Interviewer: How does a nanobody hold on to a surface where exposed hydrophobic side chains lie among arginines, a lysine and acidic groups? That is the problem at this site on a DUF4286 family protein from Yinghuangia sp. ASG 101.

The target sequence is MAKGIFLVENSPCSPEREAEFNQWYDEVHLPEMCAVEGVVSARRFAGAAGEMTYVTVYELEADDLDGVRAAISAAAVNGDIHMSDSIRKDPPSRFRILRTIGEYAPDQA

The starting nanobody is QVQLQESGGGLVQAGGSLRLSCTASGRTDSIARMGWFRQAPGKEREFVATVDIEINYGDYADSVKGRFTISRDNAKNTVYLQMNSLKPEDTAVYYCAAYVFDEEDPDIMEEYWGQGTQVTVSS

Designer: It has to cover the greasy parts while accommodating the charges beside them. All structures here are predictions, and every binding outcome is computed from them rather than measured. Numbering runs sequentially along each chain, with no antibody scheme. Each step mutates the parent, the best design so far.

Interviewer: Take binder mutation D105T, at a CDR3 position with no steady target contact. Could it cost some grip?

Designer: No, the predicted grip stays about as before, and the parent stands. Threonine makes no steady contact either, so this charge seems dispensable.

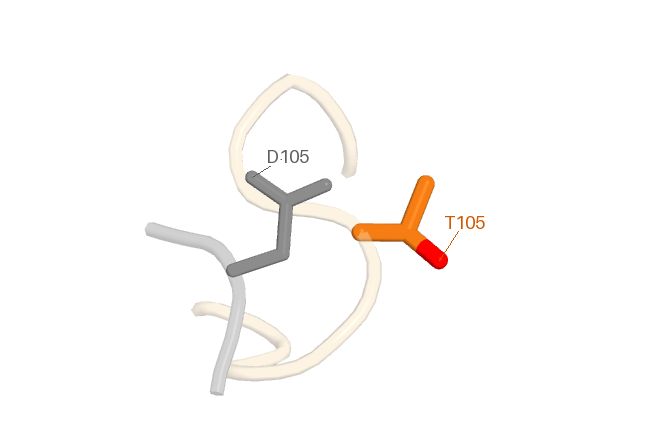
D105T, with the old binder overlaid on the new pose and no target residue near enough to draw; close-ups show old side chains in gray, new ones in orange and target residues in blue. These views use one predicted model apiece and draw its polar contacts as dashes; the description keeps to bonds found in a majority of the models.

Interviewer: In CDR2, I55 nestles against target F6, I72, S73 and F95, and its backbone hydrogen-bonds to S73. Is I55L a worse binder than the parent?

Designer: Yes, it is predicted to be far worse, and is dropped. No reliable pose emerges. Leucine is equally hydrophobic but branches farther from the backbone, so I suspect this pocket between helix and strands selects for shape.

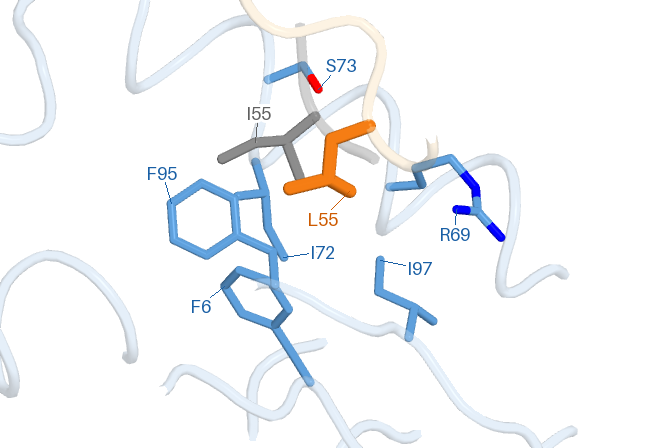
I55L with target F6, R69, I72, S73, F95 and I97.

Interviewer: Binder Y57 rests on target M83 and F95. Does Y57M increase binding, decrease it or leave it unchanged?

Designer: Predicted binding is essentially unchanged, so tyrosine stays. Methionine keeps F95 and trades M83 for target A76 and I81. A flexible hydrophobic chain can apparently stand in for the ring.

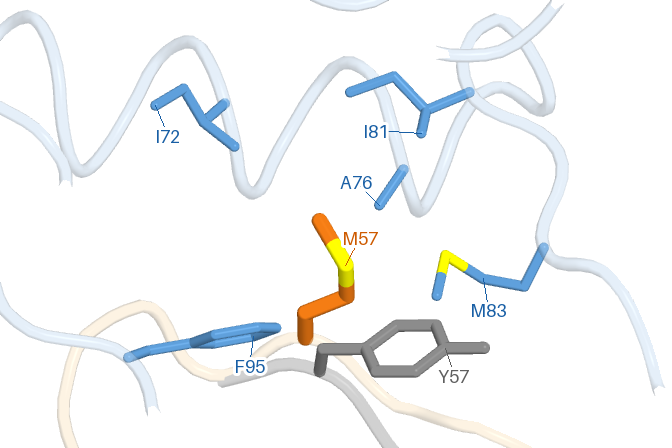
Y57M with target I72, A76, I81, M83 and F95.

Interviewer: Next door, G58 has no steady contact. How does G58I rank against the parent?

Designer: Above it in predicted binding, so it becomes the parent. Isoleucine makes no steady contact either, though the binder's framework R45 gains a salt bridge to target D90. Replacing glycine may restrain the CDR2 backbone, but that is an inference.

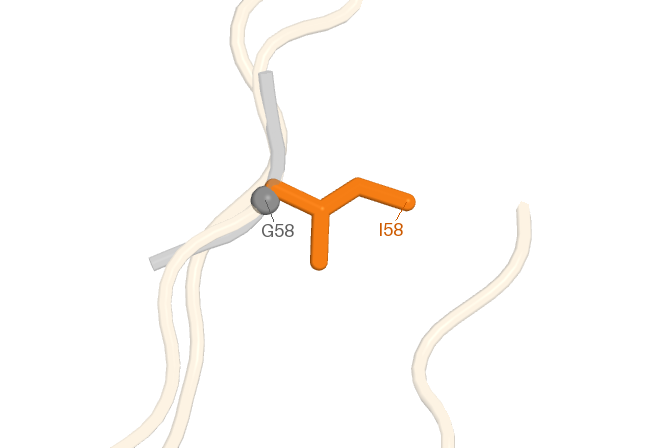
G58I, with no target residue close enough to show.

Interviewer: Now E54T, Y99Q and P106N together. Binder E54 forms a salt bridge with target R69, hydrogen-bonds to R69 and I97, and lies along F95, R96 and I97. Y99 touches target P92, and the P106 backbone bonds to target R94. Could these loosen the grip?

Designer: Yes, the predicted grip is much weaker, and all are discarded. The variant has no trustworthy pose. Threonine lacks glutamate's reach and charge, which makes E54T a natural suspect, but the mutations cannot be separated.

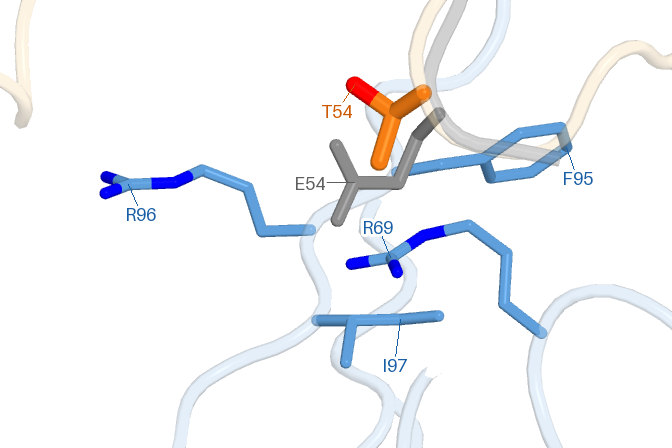
E54T, with the variant overlaid on the parent's pose, beside target R69, F95, R96 and I97.

Interviewer: S30, in CDR1, makes no lasting contact. Is S30I worse than the parent?

Designer: Yes, predicted binding is worse, so serine stays. Isoleucine finds no partner, while binder D107 loses a salt bridge to target R94 and sits near the like charge of target E9. The effect may travel indirectly through the loops.

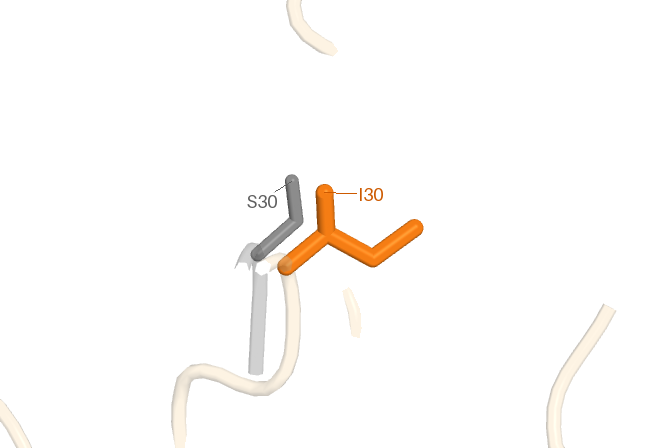
S30I, with no target residue within drawing range.

Interviewer: Consider R33S, Y99E and M109T. Binder R33 and Y99 both lean on target P92, R33 also bonds to the target's S93 backbone, and M109 lies against target R94. How would you classify the effect on binding?

Designer: Increased, by prediction, and all three join the parent. S33 only grazes P92, E99 still covers it, and T109 adds a hydrogen bond to R94 while staying against it. The R45 salt bridge goes, as do the P106 bond and D107 salt bridge to R94. A more negative binder may suit this arginine-bearing strand, but no single mutation can take the credit.

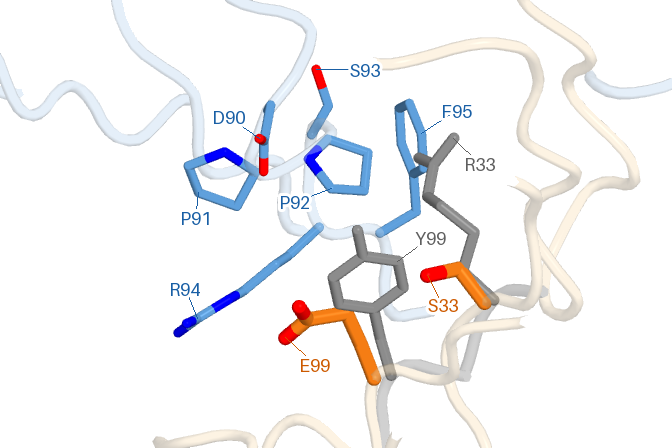
Y99E and R33S with target D90, P91, P92, S93, R94 and F95.

Interviewer: Then S33Q, D52N and E111S. Binder S33 skims target P92, D52 sits against target F95, and E111 is near the like charge of target D90. Where does this variant rank?

Designer: Far below the parent in predicted binding, so it is set aside. Yet Q33 contacts P92 and bonds to the S93 backbone, N52 keeps F95, and S111 removes the apparent repulsion. The contacts don't explain the loss, though the binder does shed two negative charges.

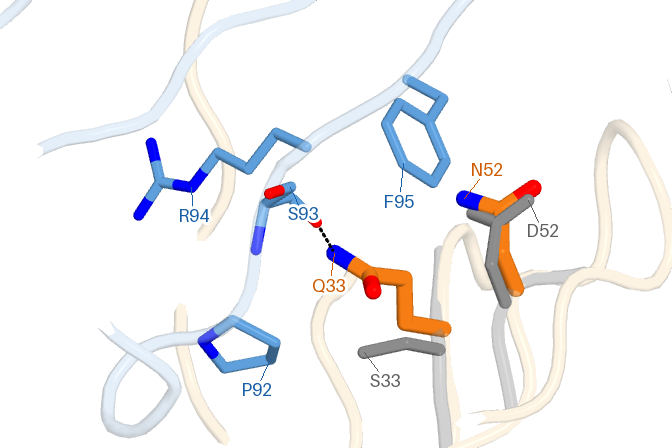
S33Q and D52N with target P92, S93, R94 and F95.

Interviewer: I55L comes up on this parent too, where isoleucine touches target F6, I72 and F95 and bonds through its backbone to S73. Could it cost grip here?

Designer: Yes, the predicted grip loosens greatly, and isoleucine stays. Leucine keeps F6, F95 and the S73 bond but exchanges I72 for R69, while binder Y57 slips off target M83. Large losses on both parents suggest that the pocket needs isoleucine's particular shape.

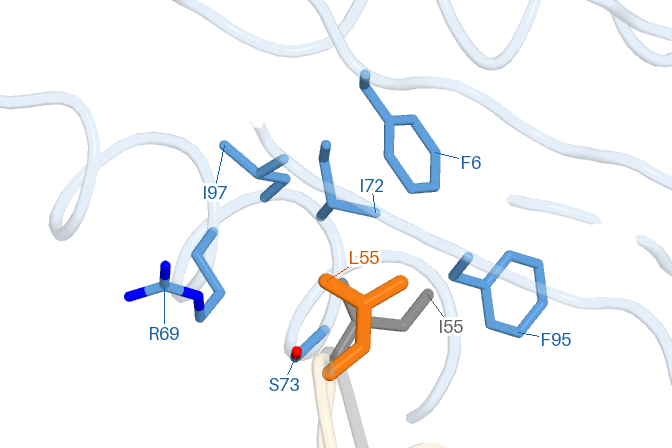
I55L on this parent, with target F6, R69, I72, S73, F95 and I97.

Interviewer: What about D52N alone, at that aspartate against target F95? Is it worse than the parent?

Designer: Yes, it is predicted to be worse, and is not kept. Asparagine still touches F95, so the contacts offer no explanation. The acid may complement nearby positive charge or help organize CDR2. This mutation could account for part of the loss with S33Q and E111S.

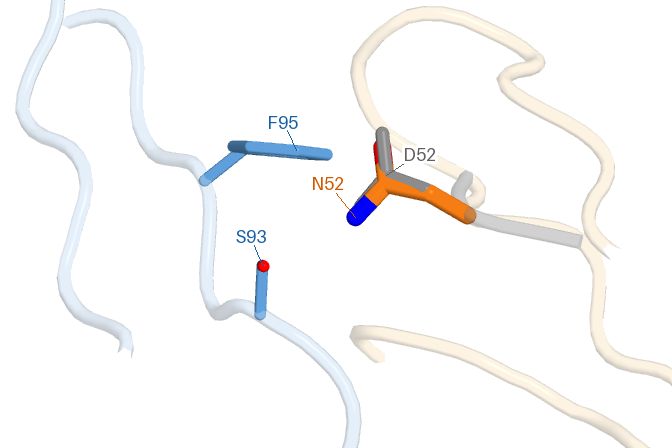
D52N with target S93 and F95.

Interviewer: E110, in CDR3, has no steady partner on the target. Does E110L raise binding, lower it or neither?

Designer: Neither, as modelled, so the parent stands. Leucine also stays clear of the target, although binder F101 picks up contact with target R94. The position seems tolerant.

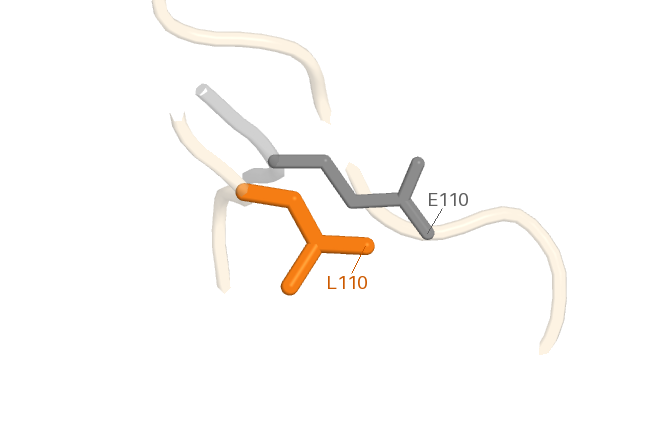
E110L, with no target residue near enough to draw.

Interviewer: Binder E99 lies against target P92. How does E99I rank?

Designer: About level with the parent in predicted binding, so glutamate stays. Isoleucine touches P92, as tyrosine and glutamate do. That suggests the proline mainly needs carbon to rest against, and that this charge is not essential.

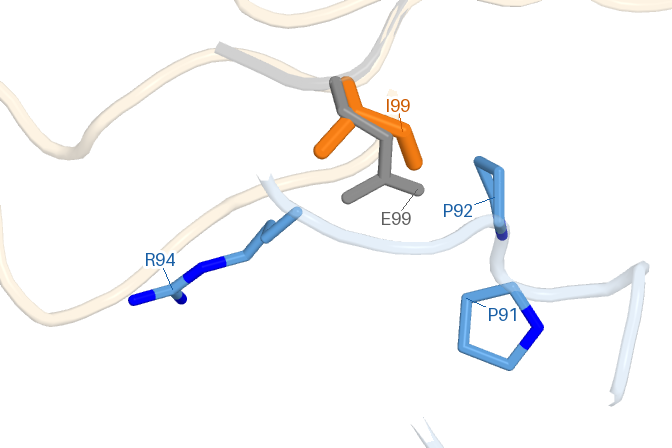
E99I with target P91, P92 and R94.

Interviewer: Now D52N, T109S and E111D. Binder D52 touches target F95, T109 both lies against and bonds to target R94, and E111 is near target D90. Could this combination weaken the hold?

Designer: Yes, the predicted hold is far weaker, and it is rejected. N52 keeps F95, but binder E54 loses it. S109 retains the hydrogen bond without the packing, and D111 just brushes R94. Since D52N alone costs less, the shorter side chains probably add to the damage, though I can't say which.

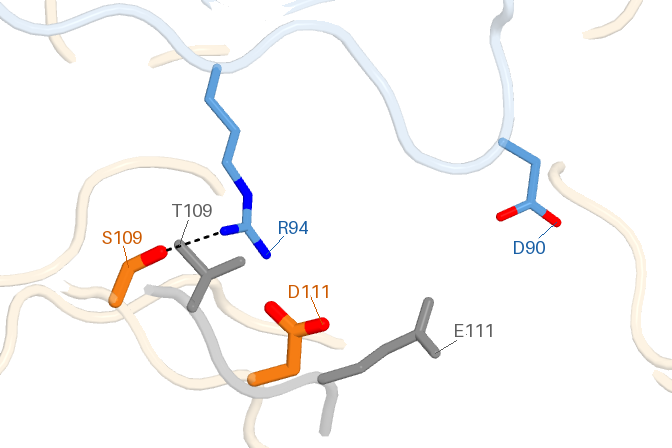
T109S and E111D with target D90 and R94.

Interviewer: T28, in CDR1, has no steady target contact. Is T28N worse than the parent?

Designer: No, it is predicted to be about equivalent, and threonine stays. Asparagine makes no steady contact either, so the interface probably takes little notice of this polar swap.

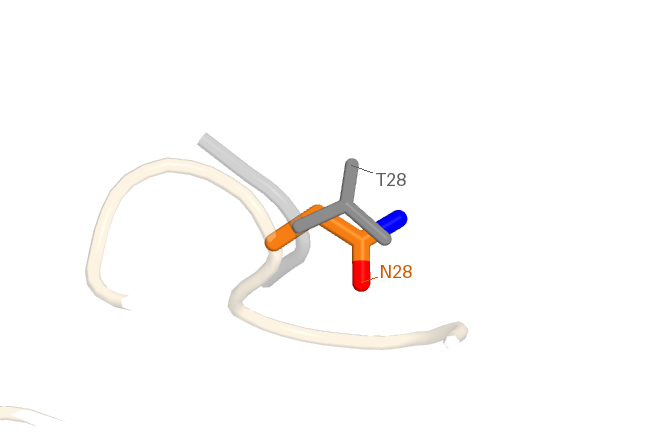
T28N, with no target residue close enough to show.

Interviewer: Take F101Y with E110L. Binder F101 lies against target R96, and E110 has no steady contact. How would you classify their effect?

Designer: Predicted binding increases, and both enter the parent. Y101 stays against R96, and L110 remains out of contact. E110L alone makes little difference on the same parent, which points to F101Y, by itself or helped by the leucine. A more polar ring may suit an arginine neighbor, though no new hydrogen bond appears.

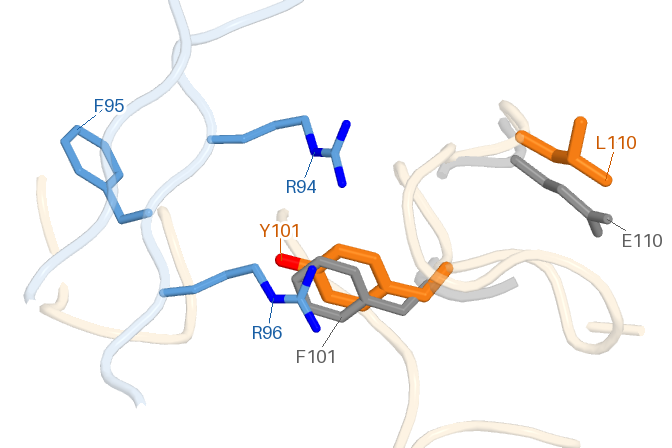
F101Y and E110L with target R94, F95 and R96.

Interviewer: And Y101F, T109D and E111D? Binder Y101 rests on target R96, T109 on target R94, and E111 is still near target D90. Where does this rank?

Designer: Below the parent in predicted binding, so the parent stays. F101 keeps R96, and D111 has no steady contact. Both D109 and E99 form salt bridges with R94, but E99 leaves P92 and binder D107 loses its backbone bond to R94. The new ion pairs may displace useful contacts, or losing the tyrosine may be the cost.

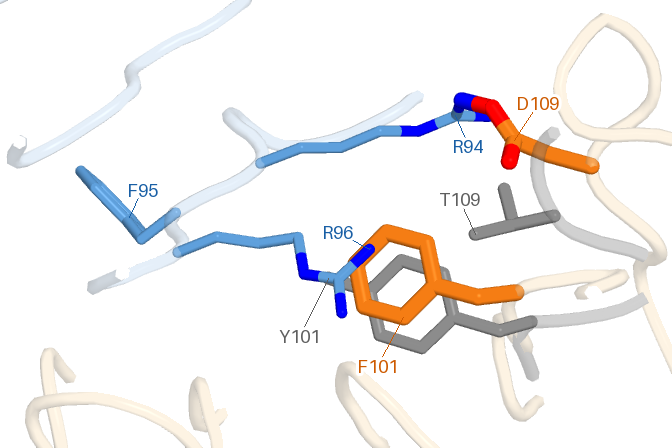
Y101F and T109D with target R94, F95 and R96.

Interviewer: Which design comes out best overall?

Designer: The one carrying R33S, G58I, Y99E, F101Y, M109T and E110L. It is predicted to bind far better than the start, with a confidently modelled interface.

Its sequence is QVQLQESGGGLVQAGGSLRLSCTASGRTDSIASMGWFRQAPGKEREFVATVDIEINYIDYADSVKGRFTISRDNAKNTVYLQMNSLKPEDTAVYYCAAEVYDEEDPDITLEYWGQGTQVTVSS

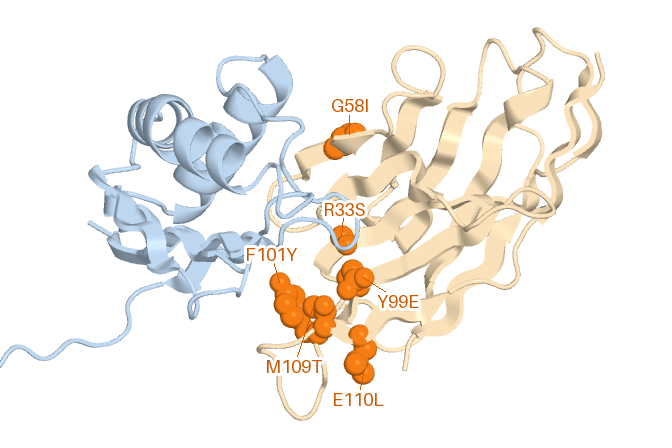
The whole final complex, with the target pale blue, the binder pale orange and side chains that differ from the start as orange spheres.

Interviewer: So what does this target want from a binder?

Designer: The predictions favor CDR2 gathered around target F95. That means isoleucine at binder position 55 for the pocket shared with target F6 and I72, aspartate at 52, and tyrosine or methionine at 57. E54 reaches target R69 and the I97 backbone, though its contribution is never isolated. Isoleucine is favored over glycine at 58, apparently indirectly.

In CDR3, they favor tyrosine at 101 against target R96, a side chain at 99 that covers target P92, and, less certainly, threonine at 109 against target R94. At the target's charged loop, binder F47 and D59 meet K89, while binder F37 and R45 meet D90.

They disfavor leucine at binder position 55, asparagine at 52 and isoleucine at 30. They also caution against trusting added salt bridges or relieved repulsions, since both appear in variants predicted to bind worse.